Designing an antibody against a plasmid stabilization protein

A helical tyrosine, touched by both antibody chains, was the landmark of this site on a plasmid stabilization protein from Alphaproteobacteria. All structures and binding effects described here were predicted by computation, not measured.

Target sequence: MPRILRRPLFVEDLYATWTFIASDNESAANHLLSELEDRYRMLAELPQLGTRRFNRYPSLRLFPFRRYLIIYQPLDTGDGIELIRLLHAARDYRRFFDD

Starting antibody Fv: VH: QVQLVQSGAEVKKPGSSVKVSCKASGYIIDDLNISWVRQAPGQGLEYLGIIYLIYDFTNYNEKFKGRVTITADKSTSTAYMELSSLRSEDTAVYYCARLLVSSDEDSTDSAVWGQGTMVTVSS VL: DVVMTQSPLSLPVTLGQPASISCRSSQSVLTIQGMKMFYWFQQRPGQSPRRLIYEASNRDSGVPDRFSGSGSGTDFTLKISRVEAEDVGVYYCMQFKKTSPTFGQGTKLEIK

Structure prediction before any mutation:
């Protein structure tokens, strides 16, 4: 099974995302997280699917999903991914990476 | 490392409001989720609410029924909690805290509590 | 609301002996992708609380390995394998579900 590692900030992004949606509809929040997990598994099998968009961080890849961006990188070992951030697509994600 | 520094103690009359500040340092505040918790003298901890700065989204304990307002000023890295229509039972130490962060040995991220702000409500 | 019920509320312990604190939730604790939204905090006399355990079983940095957390669903436990003098204080469990995080009532640990 490919490995899926999660940075601490990704975990906080995930909690914030779940809580934001669940404040209106808990079932929808749970469903979104389930679909996100399916996307992590897909990306772990095919780490190159995301687009490289970060000149200062050439290993980082961006994968859009619904209103969100999954920011991740392939593991150096080639057997999975590291999840970096989960951001809303309307945000300027570059300010989090392009100093 | 994140540090949370709160404003000083306050004495308030019933019916008034109090606004406690919580200044974060060590990280860009946009990455932080700031919780507010209070503790009445000799009592346990009571959760007030949280601001998720990445979404500009706040979530409150229903018990306070619109009396609590949590905001932030990203330019000063400061979160605020305002409690209105104060009653004597609101006398407590008020804490801001970063509570939900995962932590490991390789991470500089950690849970942290402010030093607390005593709010005394009396006539 | 989710009610967190701690037991015992008062825990006198002899130095060097084990201690165990139970926390029961009125509803299953939220689990997000295997991560349980359940936490333990310690408050020493006159101090702000500090987090000991996150996600039910992970020790925070700087927390001694004599502390361990376990549990799932509605039943959680904090154990101290050998109580030391600096462990005196009040211990709180907390769950984070939806929009209404709640703390347990607290367990006062003291040396007898």
């Amino acid at each position: 099974m490919p490995r899926i590692l999660r940075r601490p900030l990704f975990v906080e992004d995930l909690y914030a995302t779940w809580t934001f949606i669940a404040s209106d509809n808990e079932s929808a929040a749970n469903h979104l997280l389930s679909e996100l997990e399916d996307r992590y598994r897909m990306l772990a099998e095919l780490p190159q699917l995301g687009t490289r968009r970060f000149n200062r961080y050439p290993s980082l890849r961006l994968f859009p999903f619904r209103r969100y961006l999954i920011i991740y990188q392939p593991l150096d070992t080639g057997d999975g991914i590291e999840l970096i951030r989960l951001l809303h697509a309307a945000r300027d994600y570059r300010r989090f990476f392009d100093d | 490392q994140v540090q949370l520094v709160q404003s000083g103690a306050e004495v308030k009359k019933p019916g008034s409001s109090v606004k406690v500040s919580c200044k974060a340092s060590g990280y860009i505040i946009d990455d932080l989720n700031i919780s507010w918790v209070r503790q009445a003298p000799g009592q346990g901890l009571e959760y007030l609410g949280i601001i998720y700065l990445i979404y500009d989204f706040t979530n409150y304990n229903e018990k306070f029924k619109g009396r609590v307002t949590i905001t932030a000023d990203k330019s000063t890295s400061t979160a605020y909690m305002e409690l209105s229509s104060l009653r004597s039972e609101d006398t407590a130490v008020y804490y801001c805290a970063r509570l939900l962060v995962s932590s490991d040995e390789d991470s500089t991220d950690s849970a942290v509590w402010g030093q607390g702000t005593m709010v005394t409500v009396s006539s | 609301d989710v009610v967190m019920t701690q037991s015992p509320l008062s825990l006198p312990v002899t130095l060097g002996q084990p201690a165990s604190i139970s926390c029961r939730s009125s509803q299953s604790v939220l689990t997000i992708q295997g991560m349980k939204m359940f936490y333990w905090f310690q408050q020493r006399p006159g101090q702000s609380p500090r987090r000991l355990i996150y996600e039910a079983s992970n020790r925070d940095s700087g927390v001694p390995d004599r502390f361990s957390g376990s549990g799932s669903g509605t039943d959680f436990t904090l154990k101290i394998s050998r109580v030391e003098a600096e462990d005196v204080g009040v211990y709180y469990c907390m769950q984070f579900k939806k929009t209404s995080p709640t703390f347990g009532q607290g367990t006062k640990l003291e040396i007898k």

That tyrosine was Y15. Antibody residues are labelled heavy or light, and unlabelled residues belong to the target. Numbering runs sequentially along each chain rather than following an antibody scheme. Each design was made from, and compared with, the baseline, meaning the best design so far.

Design 1. Heavy D31K reversed the charge of an aspartate that formed a salt bridge with R85. The design ranked about the same and was not kept. The lysine lay against F96, and this packing may have offset the lost charge pair.

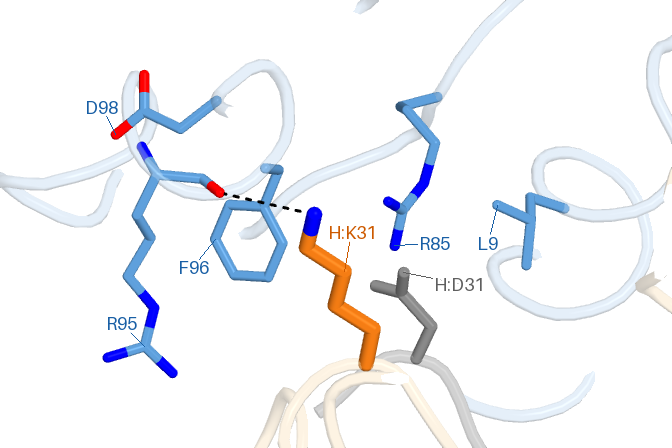
Heavy D31K is shown near R85, R95 and F96, with the old side chain gray, the new one orange and target residues blue. Here and below, any dashes link polar atoms that lie close in one sampled model; the description keeps to bonds found in a majority of the models.

Design 2. Heavy L53K/I54E replaced a leucine that grazed R91 and an isoleucine that touched L87 and F96 and made a backbone hydrogen bond to R91. The ranking hardly moved, so the baseline stayed. The lysine still only brushed R91, while the glutamate formed a salt bridge with it but lost F96, perhaps an even trade.

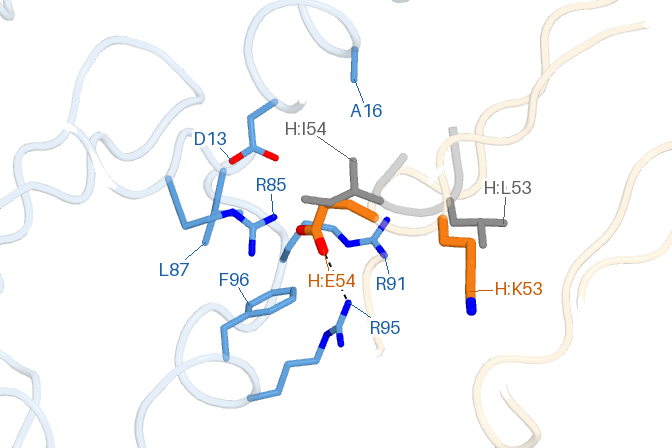
Heavy L53K/I54E is shown with target L87, R91 and F96.

Design 3. Heavy D31L/Y55Q/F57A changed the partner of R85 and both aromatic residues of a short CDR-H2 stretch. The tyrosine had contacted A16, T17 and H88, hydrogen-bonding to T17, and the phenylalanine had covered T19, F20 and S23. This design ranked far worse. It could not be placed reliably on the target. Removing two rings plausibly cost much of the helix packing, though no single replacement could be blamed.

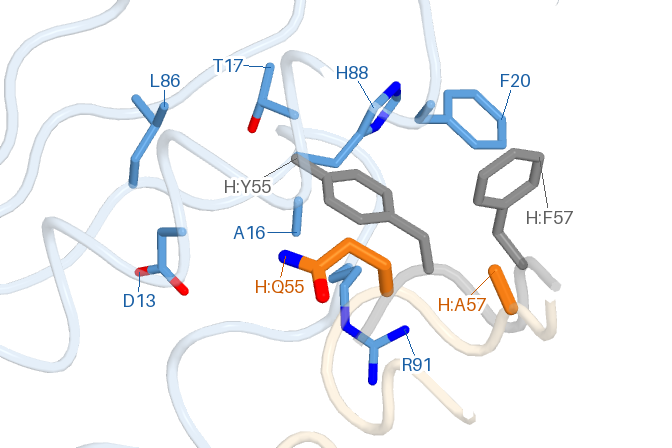
Heavy Y55Q/F57A appears beside target A16, T17, F20 and H88.

Design 4. Light I32Y put tyrosine in place of an isoleucine nestled against Y15, W18 and L33. The result ranked far worse. With no dependable model of the complex, one can only infer that a large ring with a polar tip was hard to accommodate in this hydrophobic patch.

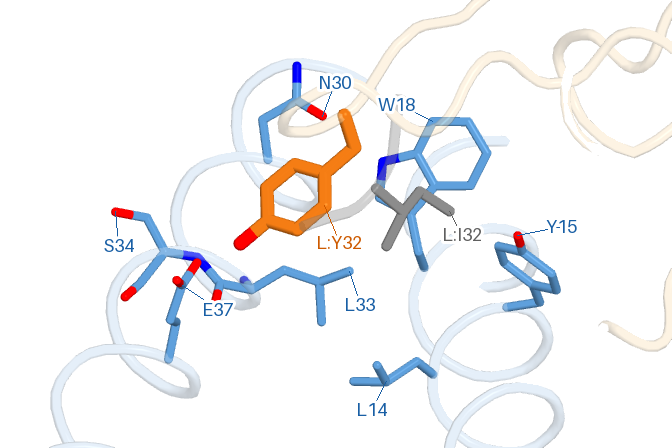
Light I32Y is drawn among target L14, Y15, W18 and L33.

Design 5. Heavy L100I came with light L30F/P101H. The heavy leucine had touched Y15, the light leucine W18, and the proline nothing consistently. The combination ranked better and became the baseline. The isoleucine retained Y15, the phenylalanine reached both Y15 and W18, and the histidine skimmed Y15. Broader aromatic packing was a likely benefit, but the three replacements shared the credit.

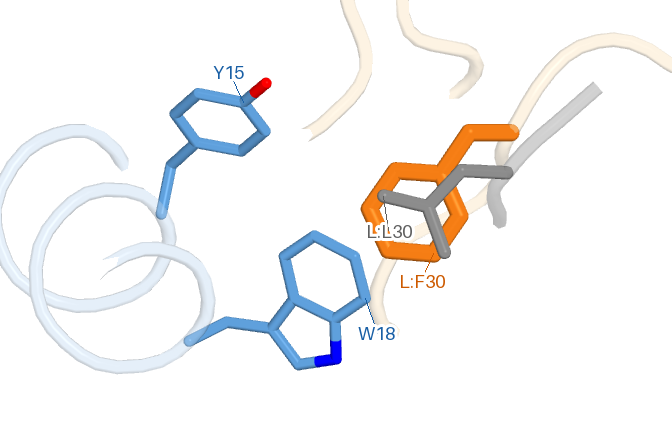
Light L30F is shown with target Y15 and W18.

Design 6. Heavy Y52F/I54N was combined with light I32Y. Heavy Y52 had rested on Y15, A16 and T19, heavy I54 had made a backbone hydrogen bond to R91, and light I32 had contacted L14, Y15, W18 and L33. The design ranked worse. The asparagine added hydrogen bonds to D13 and R91, and the new tyrosine found one to Y40. However, that tyrosine left Y15 and W18, and heavy F52 also lacked the Y15 contact. The polar gains apparently did not repay the lost packing.

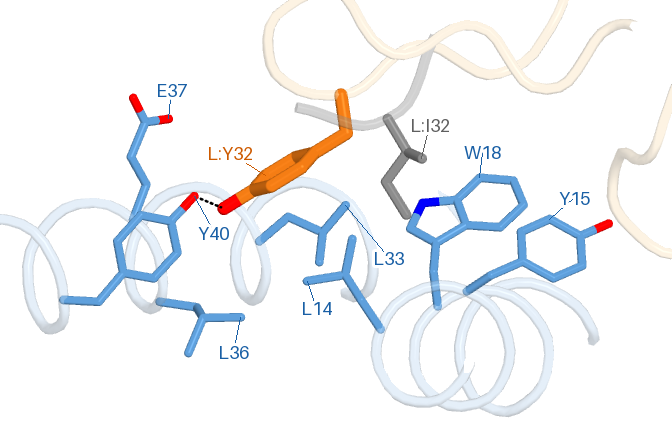
Light I32Y appears with target L14, Y15, W18, L33 and Y40.

Design 7. Heavy F57L/S103V and light F30T replaced, respectively, the ring on T19, F20 and S23, a serine at the edge of P8, and the ring on Y15 and W18. Together they ranked far worse. No trustworthy placement emerged, possibly because aromatic packing had been removed from both chains at once.

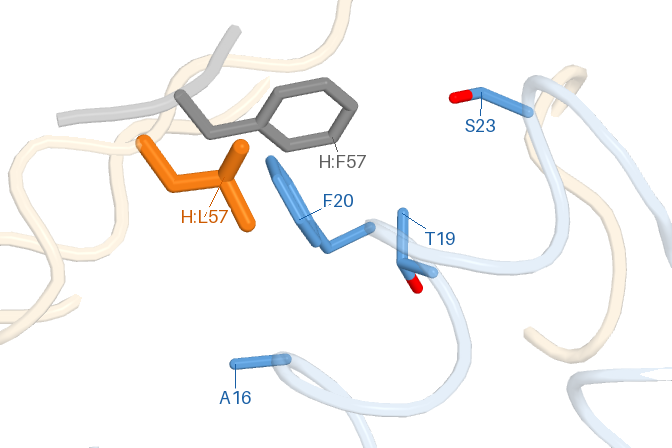
Heavy F57L is drawn beside target T19, F20 and S23.

Design 8. Heavy F57Q changed only the phenylalanine covering T19, F20 and S23. It ranked worse. The binding geometry was uncertain, but this lone replacement suggested that a flexible amide was a poor substitute for a hydrophobic ring beside F20.

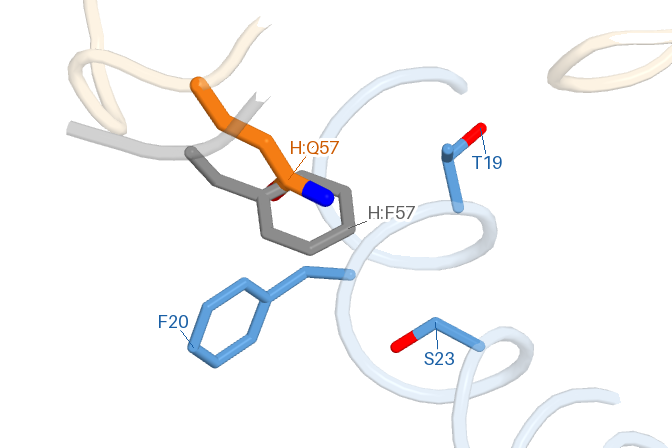
Heavy F57Q is shown near target T19, F20 and S23.

Design 9. Heavy I54T/F57D altered the same phenylalanine and the isoleucine with the backbone hydrogen bond to R91. The pair ranked worse. The threonine held no steady contact, and the aspartate retained only F20. A charge against that nonpolar ring was probably unfavorable, although either replacement could have contributed.

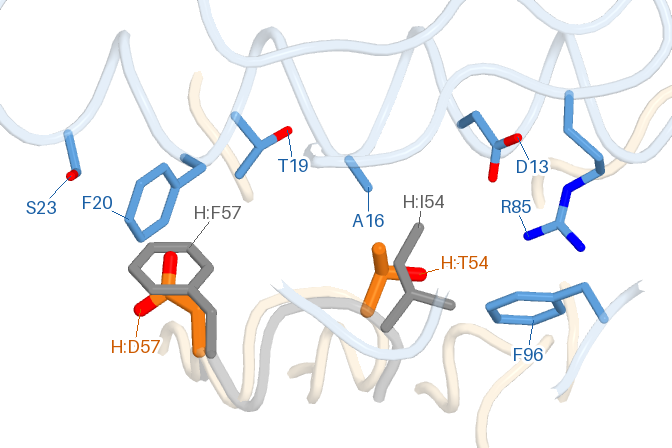
Heavy I54T/F57D appears with target A16, T19, F20 and S23.

Design 10. Light Q33V replaced a glutamine that lay against L14 and hydrogen-bonded to the backbone of target L33. The valine design ranked worse. It touched R6 and E37 instead, and light H101 gained a hydrogen bond to Y15. Valine probably lacked the reach and the amide needed for the original interactions.

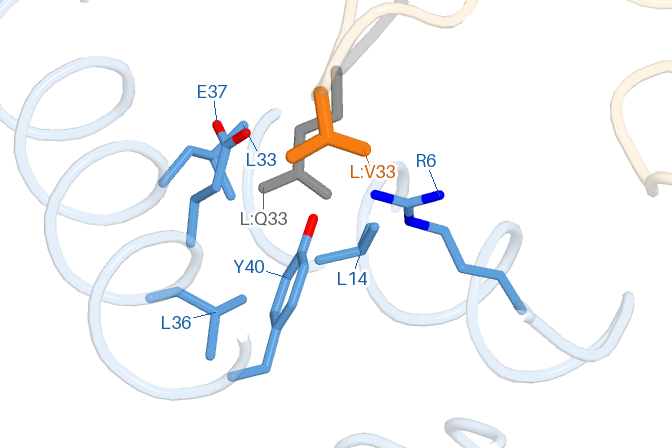
Light Q33V is drawn with target R6, L14, L33 and E37.

Design 11. Light I32F/Q33Y changed that glutamine and the neighboring isoleucine on L14, Y15, W18 and L33. It ranked about level with the baseline, which was retained. The phenylalanine kept the isoleucine's partners, so bulk alone seemed an unlikely explanation for design 4. The tyrosine touched R6 and L14 and hydrogen-bonded to E37, perhaps compensating for the lost backbone bond.

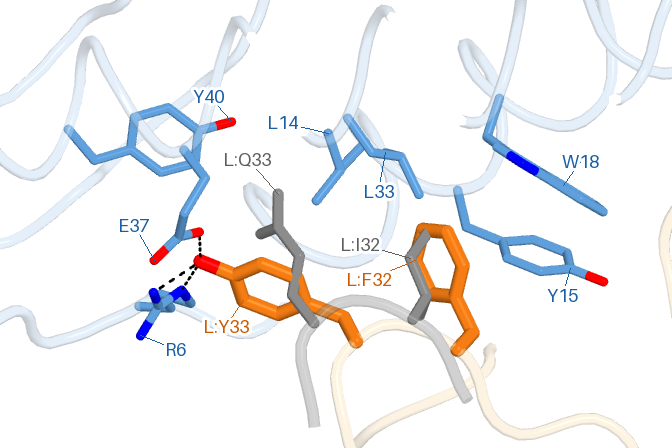
Light I32F/Q33Y is shown among target L14, Y15, W18, L33 and E37.

Design 12. Heavy L32Y/Y52M replaced a leucine with no steady target contact and the tyrosine on Y15, A16 and T19. This design ranked better, and both replacements were carried forward. The new tyrosine reached L9 and E12, heavy D31 also met L9, and the methionine kept A16 and T19. E12 exchanged its salt bridge with heavy R98 for a hydrogen bond with heavy N33. Wider coverage of the helix may have helped, but neither replacement was tested alone.

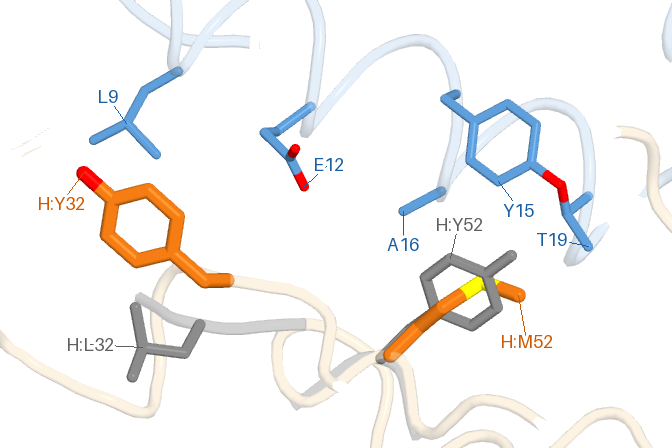
Heavy L32Y/Y52M appears beside target L9, E12, Y15, A16 and T19.

Design 13. Heavy Y32W enlarged the ring resting on L9 and E12. Tryptophan ranked worse. It only grazed E12, and both it and heavy D31 lost L9, although the heavy R98 salt bridge returned. Fit against L9 thus seemed to matter more than that charge pair.

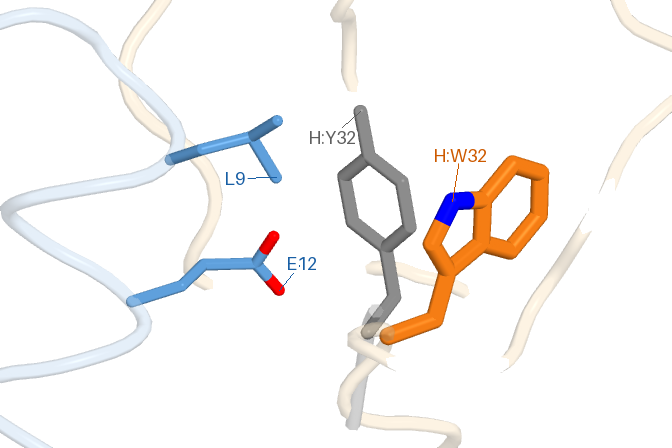
Heavy Y32W is shown with target L9 and E12.

Design 14. Heavy F57E/S102L came with light K98H. The phenylalanine had touched F20 and S23, the serine P8, and the lysine W18, T19 and A22, with a hydrogen bond to the A22 backbone. The set ranked far worse. Its contacts could not be modelled with confidence. Losing heavy F57 was a plausible cause, given design 8, but the other replacements may have added to the cost.

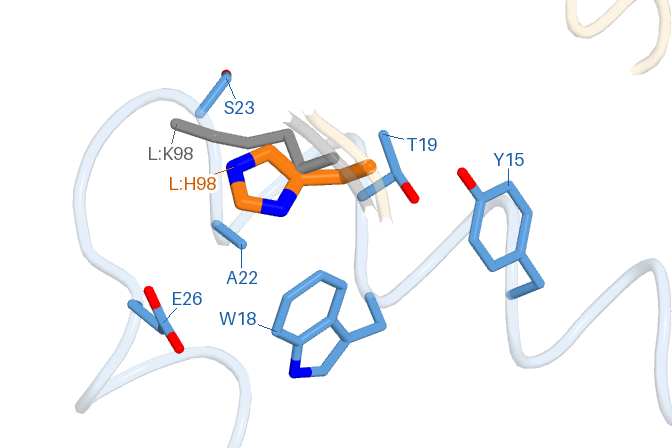
Light K98H is drawn near target W18, T19, A22 and E26.

Design 15. Light I32L moved the branch point of the side chain lying on L14, Y15 and L33. Leucine ranked better and entered the baseline. It touched the same residues, while hydrogen bonds from heavy N33 and light K98 disappeared, so the contacts did not explain the gain. A subtly better shape was one possibility.

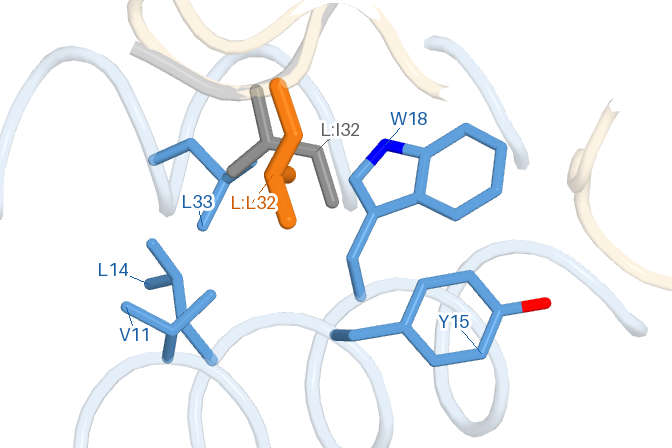
Light I32L appears among target L14, Y15, W18 and L33.

Design 16. Heavy M52L and light K97S replaced the methionine on Y15, A16 and T19 and a lysine salt-bridged to E26. The ranking was essentially unchanged, and neither was kept. The leucine lost Y15, and the serine gave up E26 for glancing contacts with Y15 and W18. New packing by heavy V101 on E12 and heavy E105 on P8 may have balanced this.

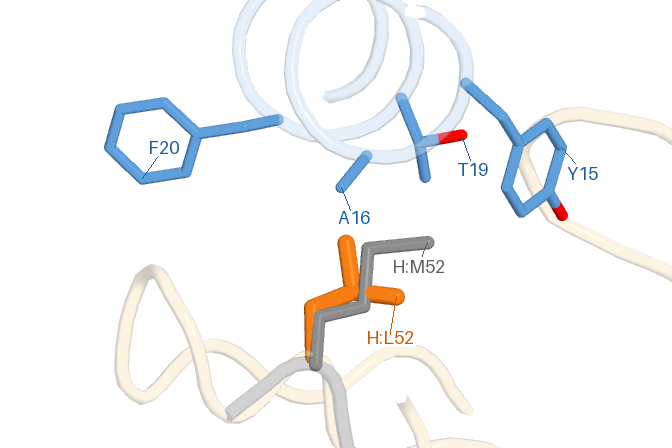
Heavy M52L is shown beside target Y15, A16 and T19.

Design 17. Heavy I28T and light Q33N/K97S changed an isoleucine without steady contacts, the glutamine on L14 and the L33 backbone, and the lysine paired with E26. The design ranked worse. The threonine stayed uninvolved, and the asparagine preserved the glutamine's contacts and added Y40. The E26 bridge vanished, and heavy M52 and heavy V101 left Y15. Since design 16 had tolerated light K97S, the shorter amide may have shifted the fit, though its effect was not isolated.

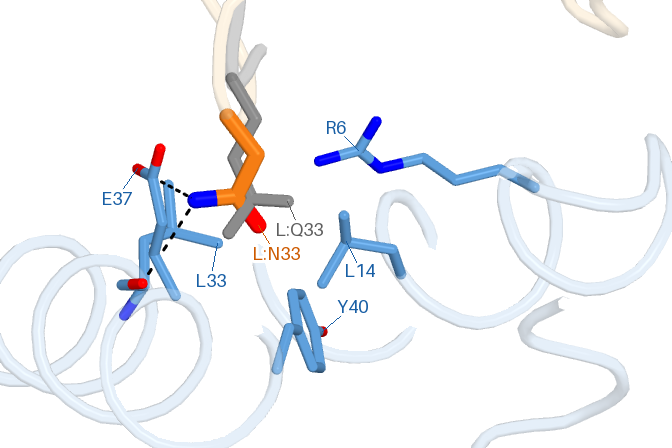
Light Q33N is drawn with target L14, L33 and Y40.

Design 15 was the best overall, carrying heavy L32Y/Y52M/L100I and light L30F/I32L/P101H. It ranked far better than the start, and its interface was predicted with moderate confidence.

Final antibody Fv: VH: QVQLVQSGAEVKKPGSSVKVSCKASGYIIDDYNISWVRQAPGQGLEYLGIIMLIYDFTNYNEKFKGRVTITADKSTSTAYMELSSLRSEDTAVYYCARLIVSSDEDSTDSAVWGQGTMVTVSS VL: DVVMTQSPLSLPVTLGQPASISCRSSQSVFTLQGMKMFYWFQQRPGQSPRRLIYEASNRDSGVPDRFSGSGSGTDFTLKISRVEAEDVGVYYCMQFKKTSHTFGQGTKLEIK

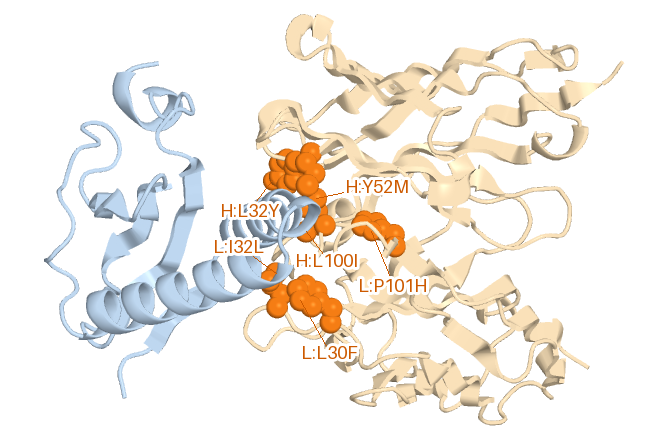
The final complex is shown with the target pale blue, the antibody pale orange and side chains that differ from the start as orange spheres.

The predictions favored well-fitted hydrophobic packing around Y15. On the light chain, that meant leucine at 32 against L14, Y15 and L33, and phenylalanine at 30 against W18. Light 33 did best with a long side chain able to hydrogen-bond, such as glutamine. On the heavy chain, the favored arrangement had tyrosine at 32 on L9, methionine or leucine at 52 over A16 and T19, and aromatic rings at 55 and 57 beside F20. Support for light 30, heavy 52 and heavy 55 came only from combined replacements.

Salt bridges to R85, R91 and E26 appeared to matter less for predicted binding. The predictions argued against smaller or polar residues at heavy 57, tryptophan at heavy 32, tyrosine at light 32 and valine at light 33, and against giving up packing on Y15 and W18 to gain hydrogen bonds.